User: A phenylalanine sits on a strand in this site on the SDR-like Ig domain-containing protein of Melissococcus plutonius.

The target: MRIRNKITKWFTFIYIVFNILNPLHTVYAMEIENFQTYENGNSYITNSHLEKNSKEVVNGDTLNLYDQLKYNVDFSIDHNKFKQGDILVFDIPKELDITDNFKFTLGTPDGRSEVGKMEVKKDLSGKYKAYLTFTTDYIETHSSFKGSFVLMCTLNSRYVSGGSNIIPLPDGSININVDVPVRPSSSSESK

The starting minibinder: MSEEELEPVKIKKEDGVYVVKVSSRDGSPDIYQFKKSGNAFILFFDATEEEWERRLERFRRLISR

Co-folded model of the target and the binder:
Amino acid sequence: MRIRNKITKWFTFIYIVFNILNPLHTVYAMEIENFQTYENGNSYITNSHLEKNSKEVVNGDTLNLYDQLKYNVDFSIDHNKFKQGDILVFDIPKELDITDNFKFTLGTPDGRSEVGKMEVKKDLSGKYKAYLTFTTDYIETHSSFKGSFVLMCTLNSRYVSGGSNIIPLPDGSININVDVPVRPSSSSESK
Amino acid sequence: MSEEELEPVKIKKEDGVYVVKVSSRDGSPDIYQFKKSGNAFILFFDATEEEWERRLERFRRLISR
Repeated sequence: MRIRNKITKWFTFIYIVFNILNPLHTVYAMEIENFQTYENGNSYITNSHLEKNSKEVVNGDTLNLYDQLKYNVDFSIDHNKFKQGDILVFDIPKELDITDNFKFTLGTPDGRSEVGKMEVKKDLSGKYKAYLTFTTDYIETHSSFKGSFVLMCTLNSRYVSGGSNIIPLPDGSININVDVPVRPSSSSESK
Repeated sequence: MSEEELEPVKIKKEDGVYVVKVSSRDGSPDIYQFKKSGNAFILFFDATEEEWERRLERFRRLISR
């Protein structure tokens, strides 16, 4: 099969004039000019942990299935390669369910322009991800950056069950014991 | 968290997202963070490790109340 068969030219006549006979770079040019999405945000994480009531959850702790938790992440990029439009994506442990809408617009220090946006949402597979989008060229004038985010969350009952569970945090998994509510007994009284 | 605990650099924004600036007496760069009901986010650019640690500590105090 010829790669440049013009037999069906009736369909792409105008496009060939502008696009294809010139370096078949039209598709590549669009890809090069398109935003780059970096799925490797977790590789920049320097610290992560869960909190309950402002105390870090550690190995062996017991949580109730519906406890309100905070997921904390610190990250550091020492050699910035990002440009306007690029997206840095962090994975959120599937064992966590995001309880509050997480959406921030980050402004410059003087508050007069925008740097980017941070949003947590589900991907096509239903997993939560955090998307840091650099919406202006502010990022291009800086050689490094560091950040921290905190997500309000609960345990995700689709992926945790009663008893021992492992929560795979980026910088170290923790083993927790999960209490699942049973049908509440009506009364109990202590003396 | 009460704003009274920090020199009030109030900032106000839509959708319950706040920008909080912490004024420094020695002219250090301001801390920029967004906070709403426990969700929080901060970025800091071109920082030394000392600058980052100091700002991260302030961020943690602010969001913990």

How do they meet?

Model: That residue, target Phe104, borders a hydrophobic patch. The binder's fourth strand covers the patch and pairs with the target strand running from Lys146 to Val150. All structures and binding changes here are computed predictions, not observations. Residues I name with numbers above 65 are the target's; the rest are the binder's.

User: Report the expected outcome of Val17Asn, Gln33Tyr, Asn39Ser and Phe41Leu relative to the start.

Model: Binding likely improves, and these mutations carry forward. Asn17 keeps valine's contact with Phe104 and adds a hydrogen bond to the Lys103 backbone. Where glutamine made no lasting contact, Tyr33 lies against Phe104 and Leu106 and bonds to the Gly107 backbone. Ser39 trades bonds with Asn101 and Met152 for Asp100, while Leu41 leaves Phe75 and Leu132 for Leu106. No single mutation can take the credit.

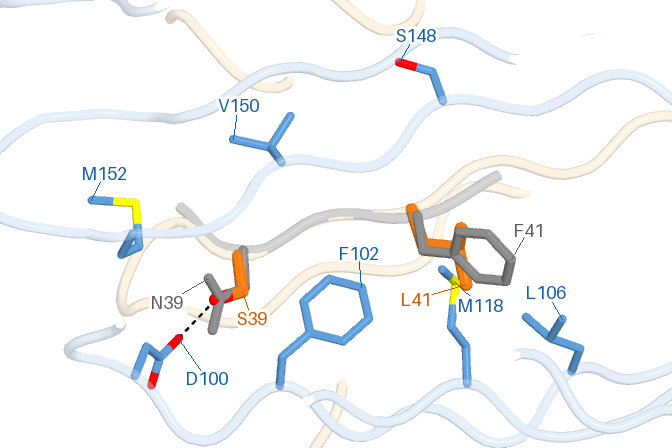
Phe41Leu and Asn39Ser near target Asp100, Phe102 and Met118, with old side chains gray, new ones orange and target residues blue. These views use one predicted model apiece and draw its polar contacts as dashes; the text follows the consensus of the predictions, so the two can differ.

User: Does adding Asn17Lys, Lys21Tyr, Tyr33Leu and Trp52Val make it bind less or more avidly?

Model: Far less avidly, by prediction. Hydrogen bonds from positions 17, 21 and 33 to the target backbone disappear. Leu33 loses tyrosine's packing, and Val52 reaches Lys146 but no longer Gly147.

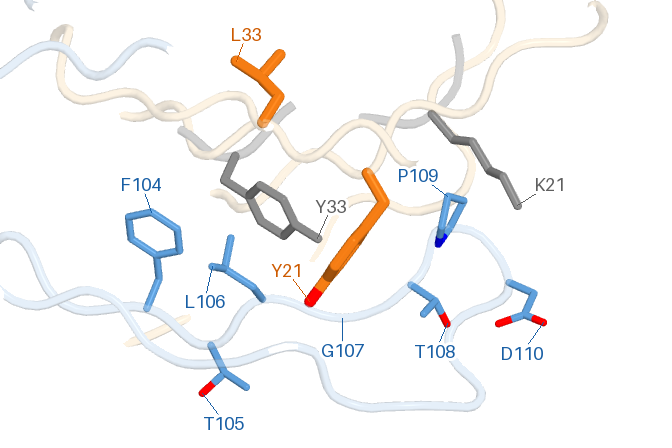
Tyr33Leu and Lys21Tyr near target Phe104, Gly107 and Pro109.

User: Do Val22Leu, Tyr33Arg, Ser37Thr and Ile63Val improve recognition?

Model: No, predicted recognition worsens. Arg33 still rests on Phe104 and Leu106 but bonds to Thr105 instead of Gly107. The other positions' contacts are unchanged, suggesting a ring suits this surface better than a flexible, charged chain.

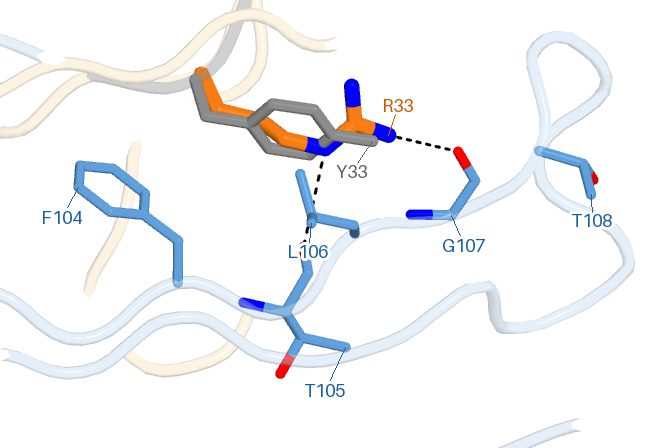
Tyr33Arg near target Phe104, Thr105 and Leu106.

User: Is the Ala40Glu, Leu41Ala, Leu43Ile, Trp52His variant going to bind worse?

Model: Yes, it is predicted to bind far worse. Ala41 keeps only Phe104, probably leaving hydrophobic space unfilled, and His52 loses Gly147. Ile43 exchanges Phe75 for Leu106, while Glu40 preserves the strand pairing.

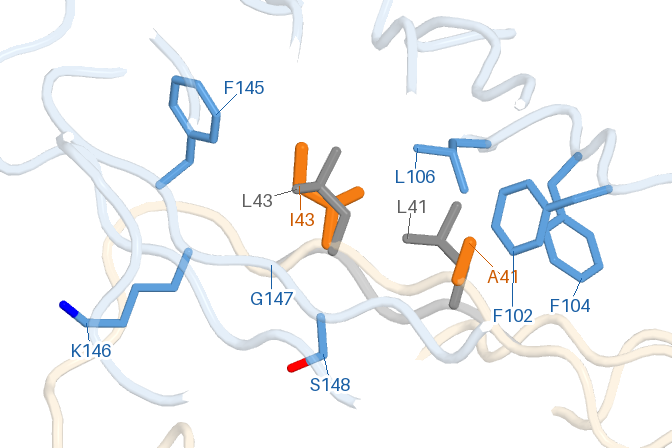
Leu41Ala and Leu43Ile near target Phe104, Leu106 and Phe145.

User: Determine whether the Leu6Ile, Lys35Ser, Ser37Gly variant retains, exceeds or falls short of the binding of the best design so far.

Model: Its predicted binding exceeds it, so this variant carries forward. Ser35 gives up lysine's bond to Asn101 and bonds to Asp100, which position 37 releases. Leu41 gains Phe102, and position 6 stays out of contact.

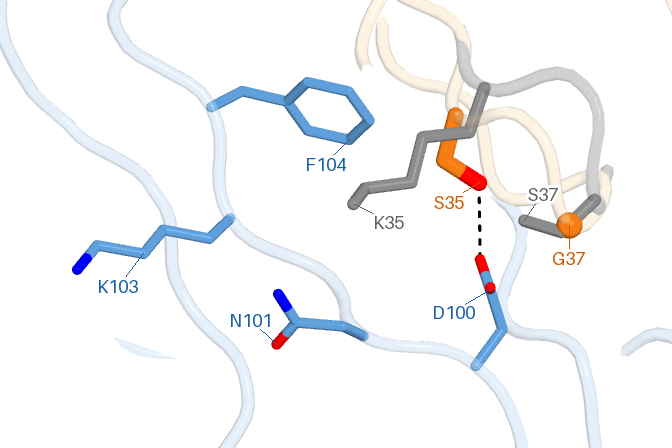
Lys35Ser and Ser37Gly near target Asp100 and Asn101.

User: Report the expected outcome of Phe34Ile, Phe44Leu and Phe59Trp.

Model: Binding is likely impaired. Phe59 sits against Ser148 and Val150, whereas tryptophan only grazes Ser148, perhaps because its larger ring fits poorly. Positions 34 and 44 keep their contacts.

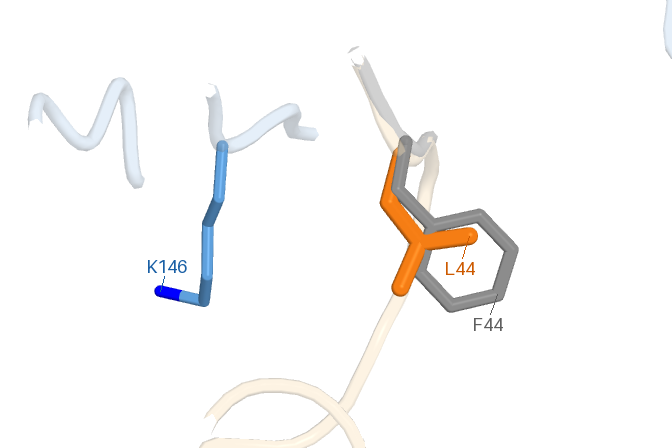
Phe44Leu beside target Lys146.

User: With Lys21Leu, Leu43Glu, Asp46Thr and Phe59Leu, is binding less or more avid?

Model: Far less avid in the prediction, which cannot place the binder reliably. Glu43 would plausibly bury a charge where leucine meets Phe75 and Phe145, and Thr46 may disrupt aspartate's hydrogen bonds to His142, Ser143 and Ser144.

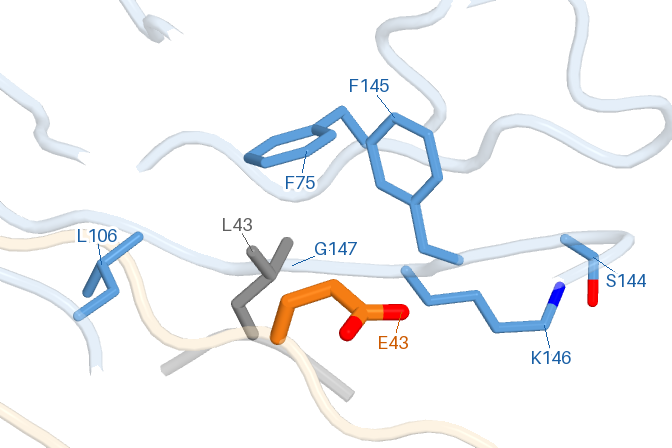
Leu43Glu, overlaid on the earlier design's pose, near target Phe75 and Phe145.

User: Do Leu41Asp, Phe45Ile and Glu49Gln confer improved recognition?

Model: No, modelled recognition worsens greatly, and the binder's placement is uncertain. Judging from the old contacts, Asp41 brings charge into the hydrophobic patch, Ile45 removes a ring beside Tyr138 and Phe145, and Gln49 forfeits a salt bridge to Lys146.

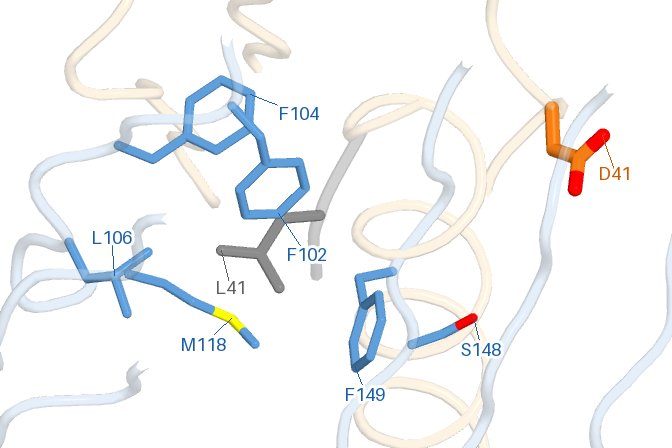
Leu41Asp, overlaid on the earlier design's pose, near target Phe102, Phe104 and Met118.

User: Will Pro8Lys, Leu43Ile and Phe44Ser make binding worse?

Model: No, predicted binding is better, making this the best design so far. Ile43 touches Phe75 and Phe145 as leucine did, Ser44 keeps the backbone pairing with Lys146, and position 8 has no steady partner. Nearby, Asp46 swaps a bond to His142 for one to Ser144. These contacts do not clearly explain the gain.

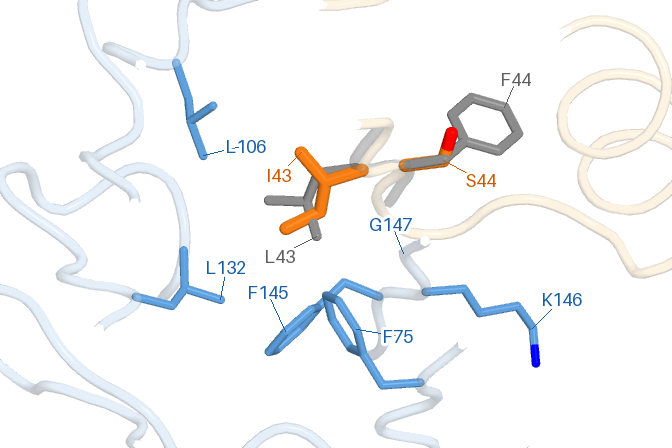
Leu43Ile and Phe44Ser near target Phe75, Phe145 and Lys146.

User: Does the Ser35Lys, Glu51Asp, Trp52Val variant retain, exceed or fall short of that binding?

Model: It is expected to fall far short. Lys35 exchanges Asp100 for Asn101, Val52 loses Gly147, and Asp51 remains uninvolved. Valine may be too small to cover the flat surface a glycine offers.

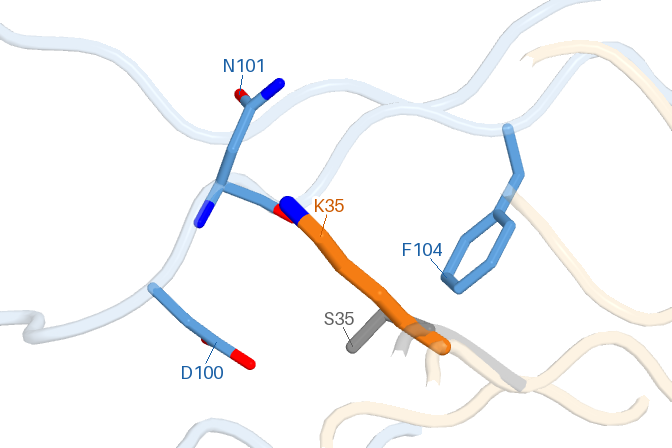
Ser35Lys near target Asp100, Asn101 and Phe104.

User: Report the expected outcome of Ile43Leu, Phe45His and Leu56Tyr.

Model: Binding is likely much impaired. His45 bonds to Tyr138 but loses Val115, Ile139 and Phe145, and position 43 loses its packing too. Tyr56 adds a bond to Asp74, yet the new polar contacts apparently cannot replace hydrophobic burial.

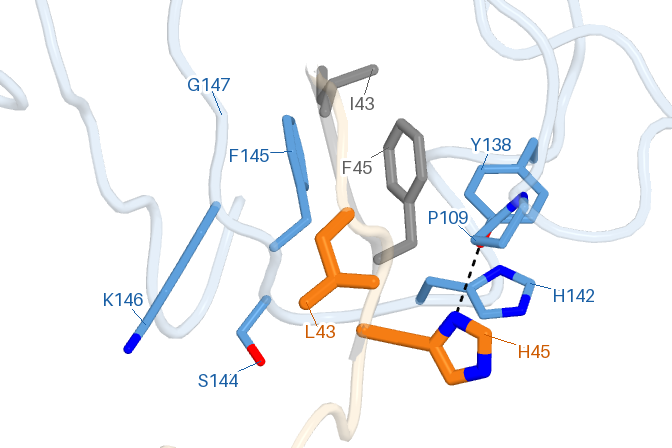
Phe45His and Ile43Leu near target Tyr138, His142 and Phe145.

User: Does the Asn17Val, Gly37Ser, Leu41Ala variant bind less or more avidly?

Model: Less avidly, as modelled. Val17 loses the Lys103 bond, and the short Ala41 no longer reaches Phe102 or Met118, although Ser37 regains Asp100.

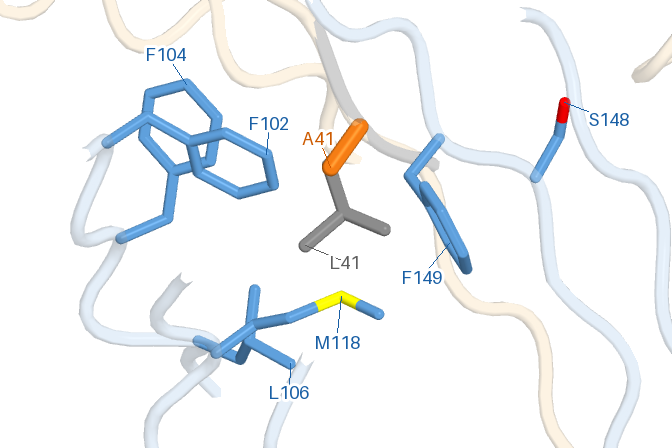
Leu41Ala near target Phe102, Phe104 and Met118.

User: Do Phe34Tyr, Gly37Ser and Ala40Leu improve recognition?

Model: No, predicted recognition drops sharply. Positions 34 and 40 keep their contacts, and Ser37 bonds to Asp100. Elsewhere, the Ser39 backbone lets go of Asp100 and Phe59 leaves Ser148, but so large a drop is hard to explain.

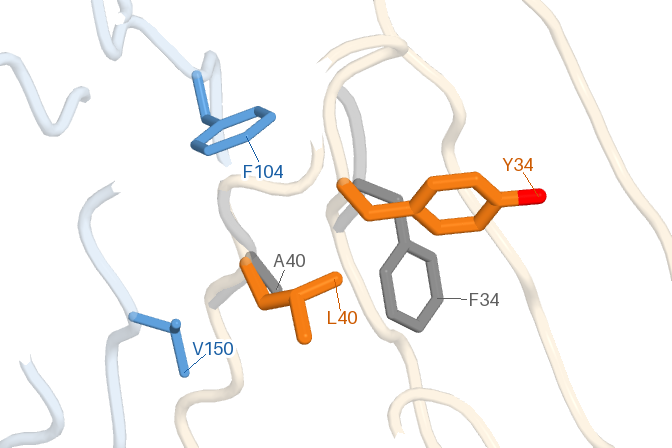
Ala40Leu and Phe34Tyr near target Phe104 and Val150.

User: Is binding going to be worse with Lys21His, Leu41Tyr and Asp46Leu?

Model: Yes, far worse by prediction, with no dependable bound arrangement. Leucine cannot make aspartate's side-chain bonds to the Ser143 loop, Tyr41 may bury a hydroxyl unfavorably, and His21 may miss Pro109.

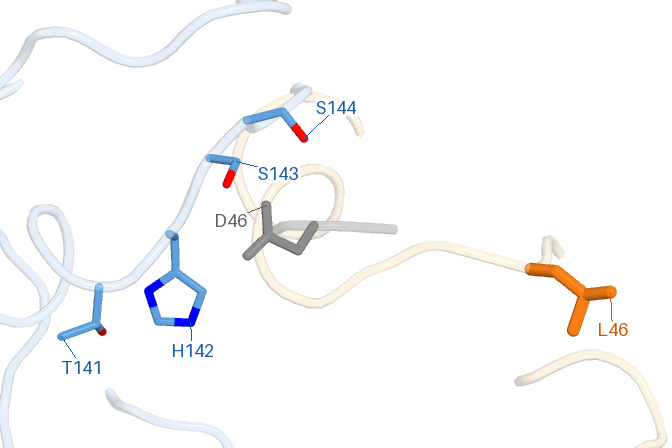
Asp46Leu, overlaid on the earlier design's pose, near target His142, Ser143 and Ser144.

User: Determine whether the Asn17Asp, Tyr33Leu, Ile43Trp variant matches, exceeds or falls short of the best design so far.

Model: Its computed binding falls far short. Asp17, lacking asparagine's donor group, loses the Lys103 bond, and Leu33 keeps only Phe104. The bulky Trp43 leaves Phe75 for Leu106 and Gly107.

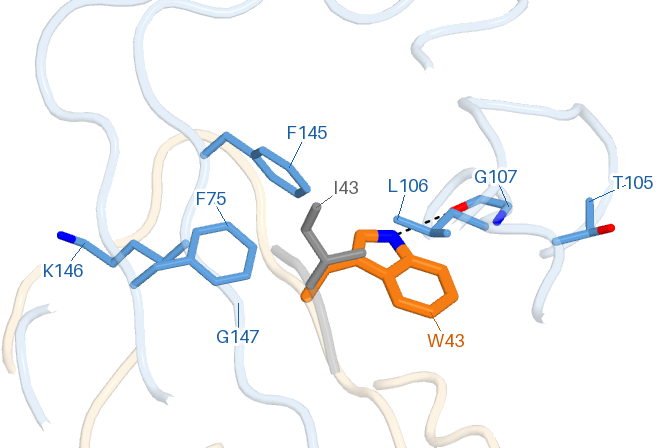
Ile43Trp near target Phe75, Leu106 and Gly107.

User: Report the expected outcome of Phe34Leu, Ser35Gly and Leu56His.

Model: Binding is likely comparable, so this round's mutations are not kept. Gly35 loses Asp100, while His56 gains a bond to Asp74 as Arg60 loses its salt bridge there; these changes may cancel. Position 34 still just brushes Phe104.

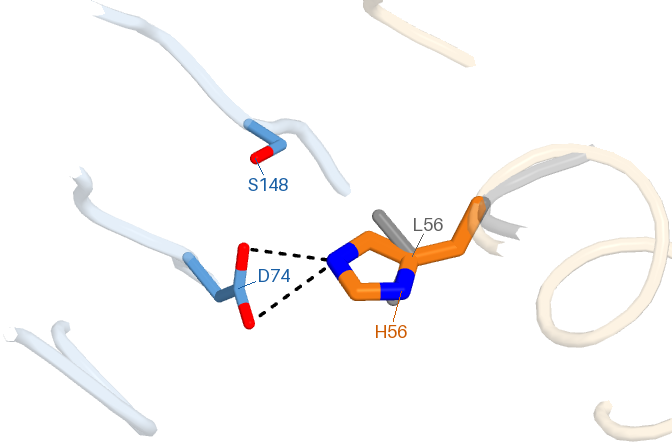
Leu56His near target Asp74 and Ser148.

User: Which design is best overall?

Model: The one combining the first, fifth and ninth rounds, predicted to bind far better than the start: MSEEEIEKVKIKKEDGNYVVKVSSRDGSPDIYYFSKGGSALIISFDATEEEWERRLERFRRLISR

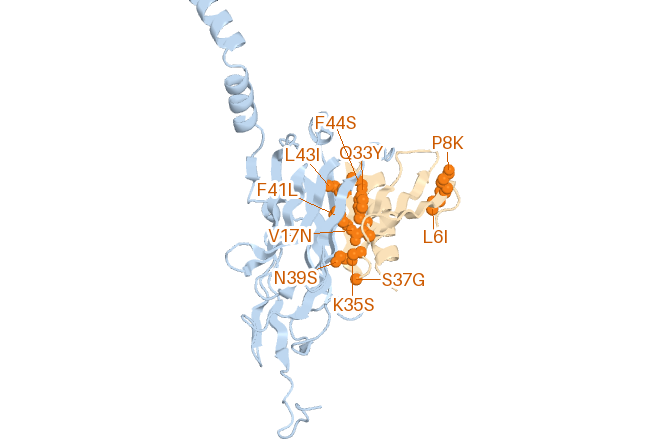
The final complex, with the target pale blue, the binder pale orange and side chains that differ from the start as orange spheres.

User: What does this target want from a binder?

Model: The predictions favor a strand that pairs through the backbone at binder positions 40, 42 and 44 and points hydrophobic side chains into the target: leucine at 41, isoleucine or leucine at 43, and phenylalanine at 45. Asp46 then holds the target's Ser143 loop.

Around target Phe104, they favor Asn17 and Tyr33, which both pack and hydrogen bond, with small polar residues facing Asp100. From the binder's helix, Trp52 and Phe59 cover the paired target strand, while Glu49 and Arg60 meet opposite charges.

They disfavor charge at 41 or 43, alanine at 41, tryptophan at 43, and replacing Tyr33, Phe45, Asp46 or Trp52. Since the mutations come in groups, each individual preference remains an inference.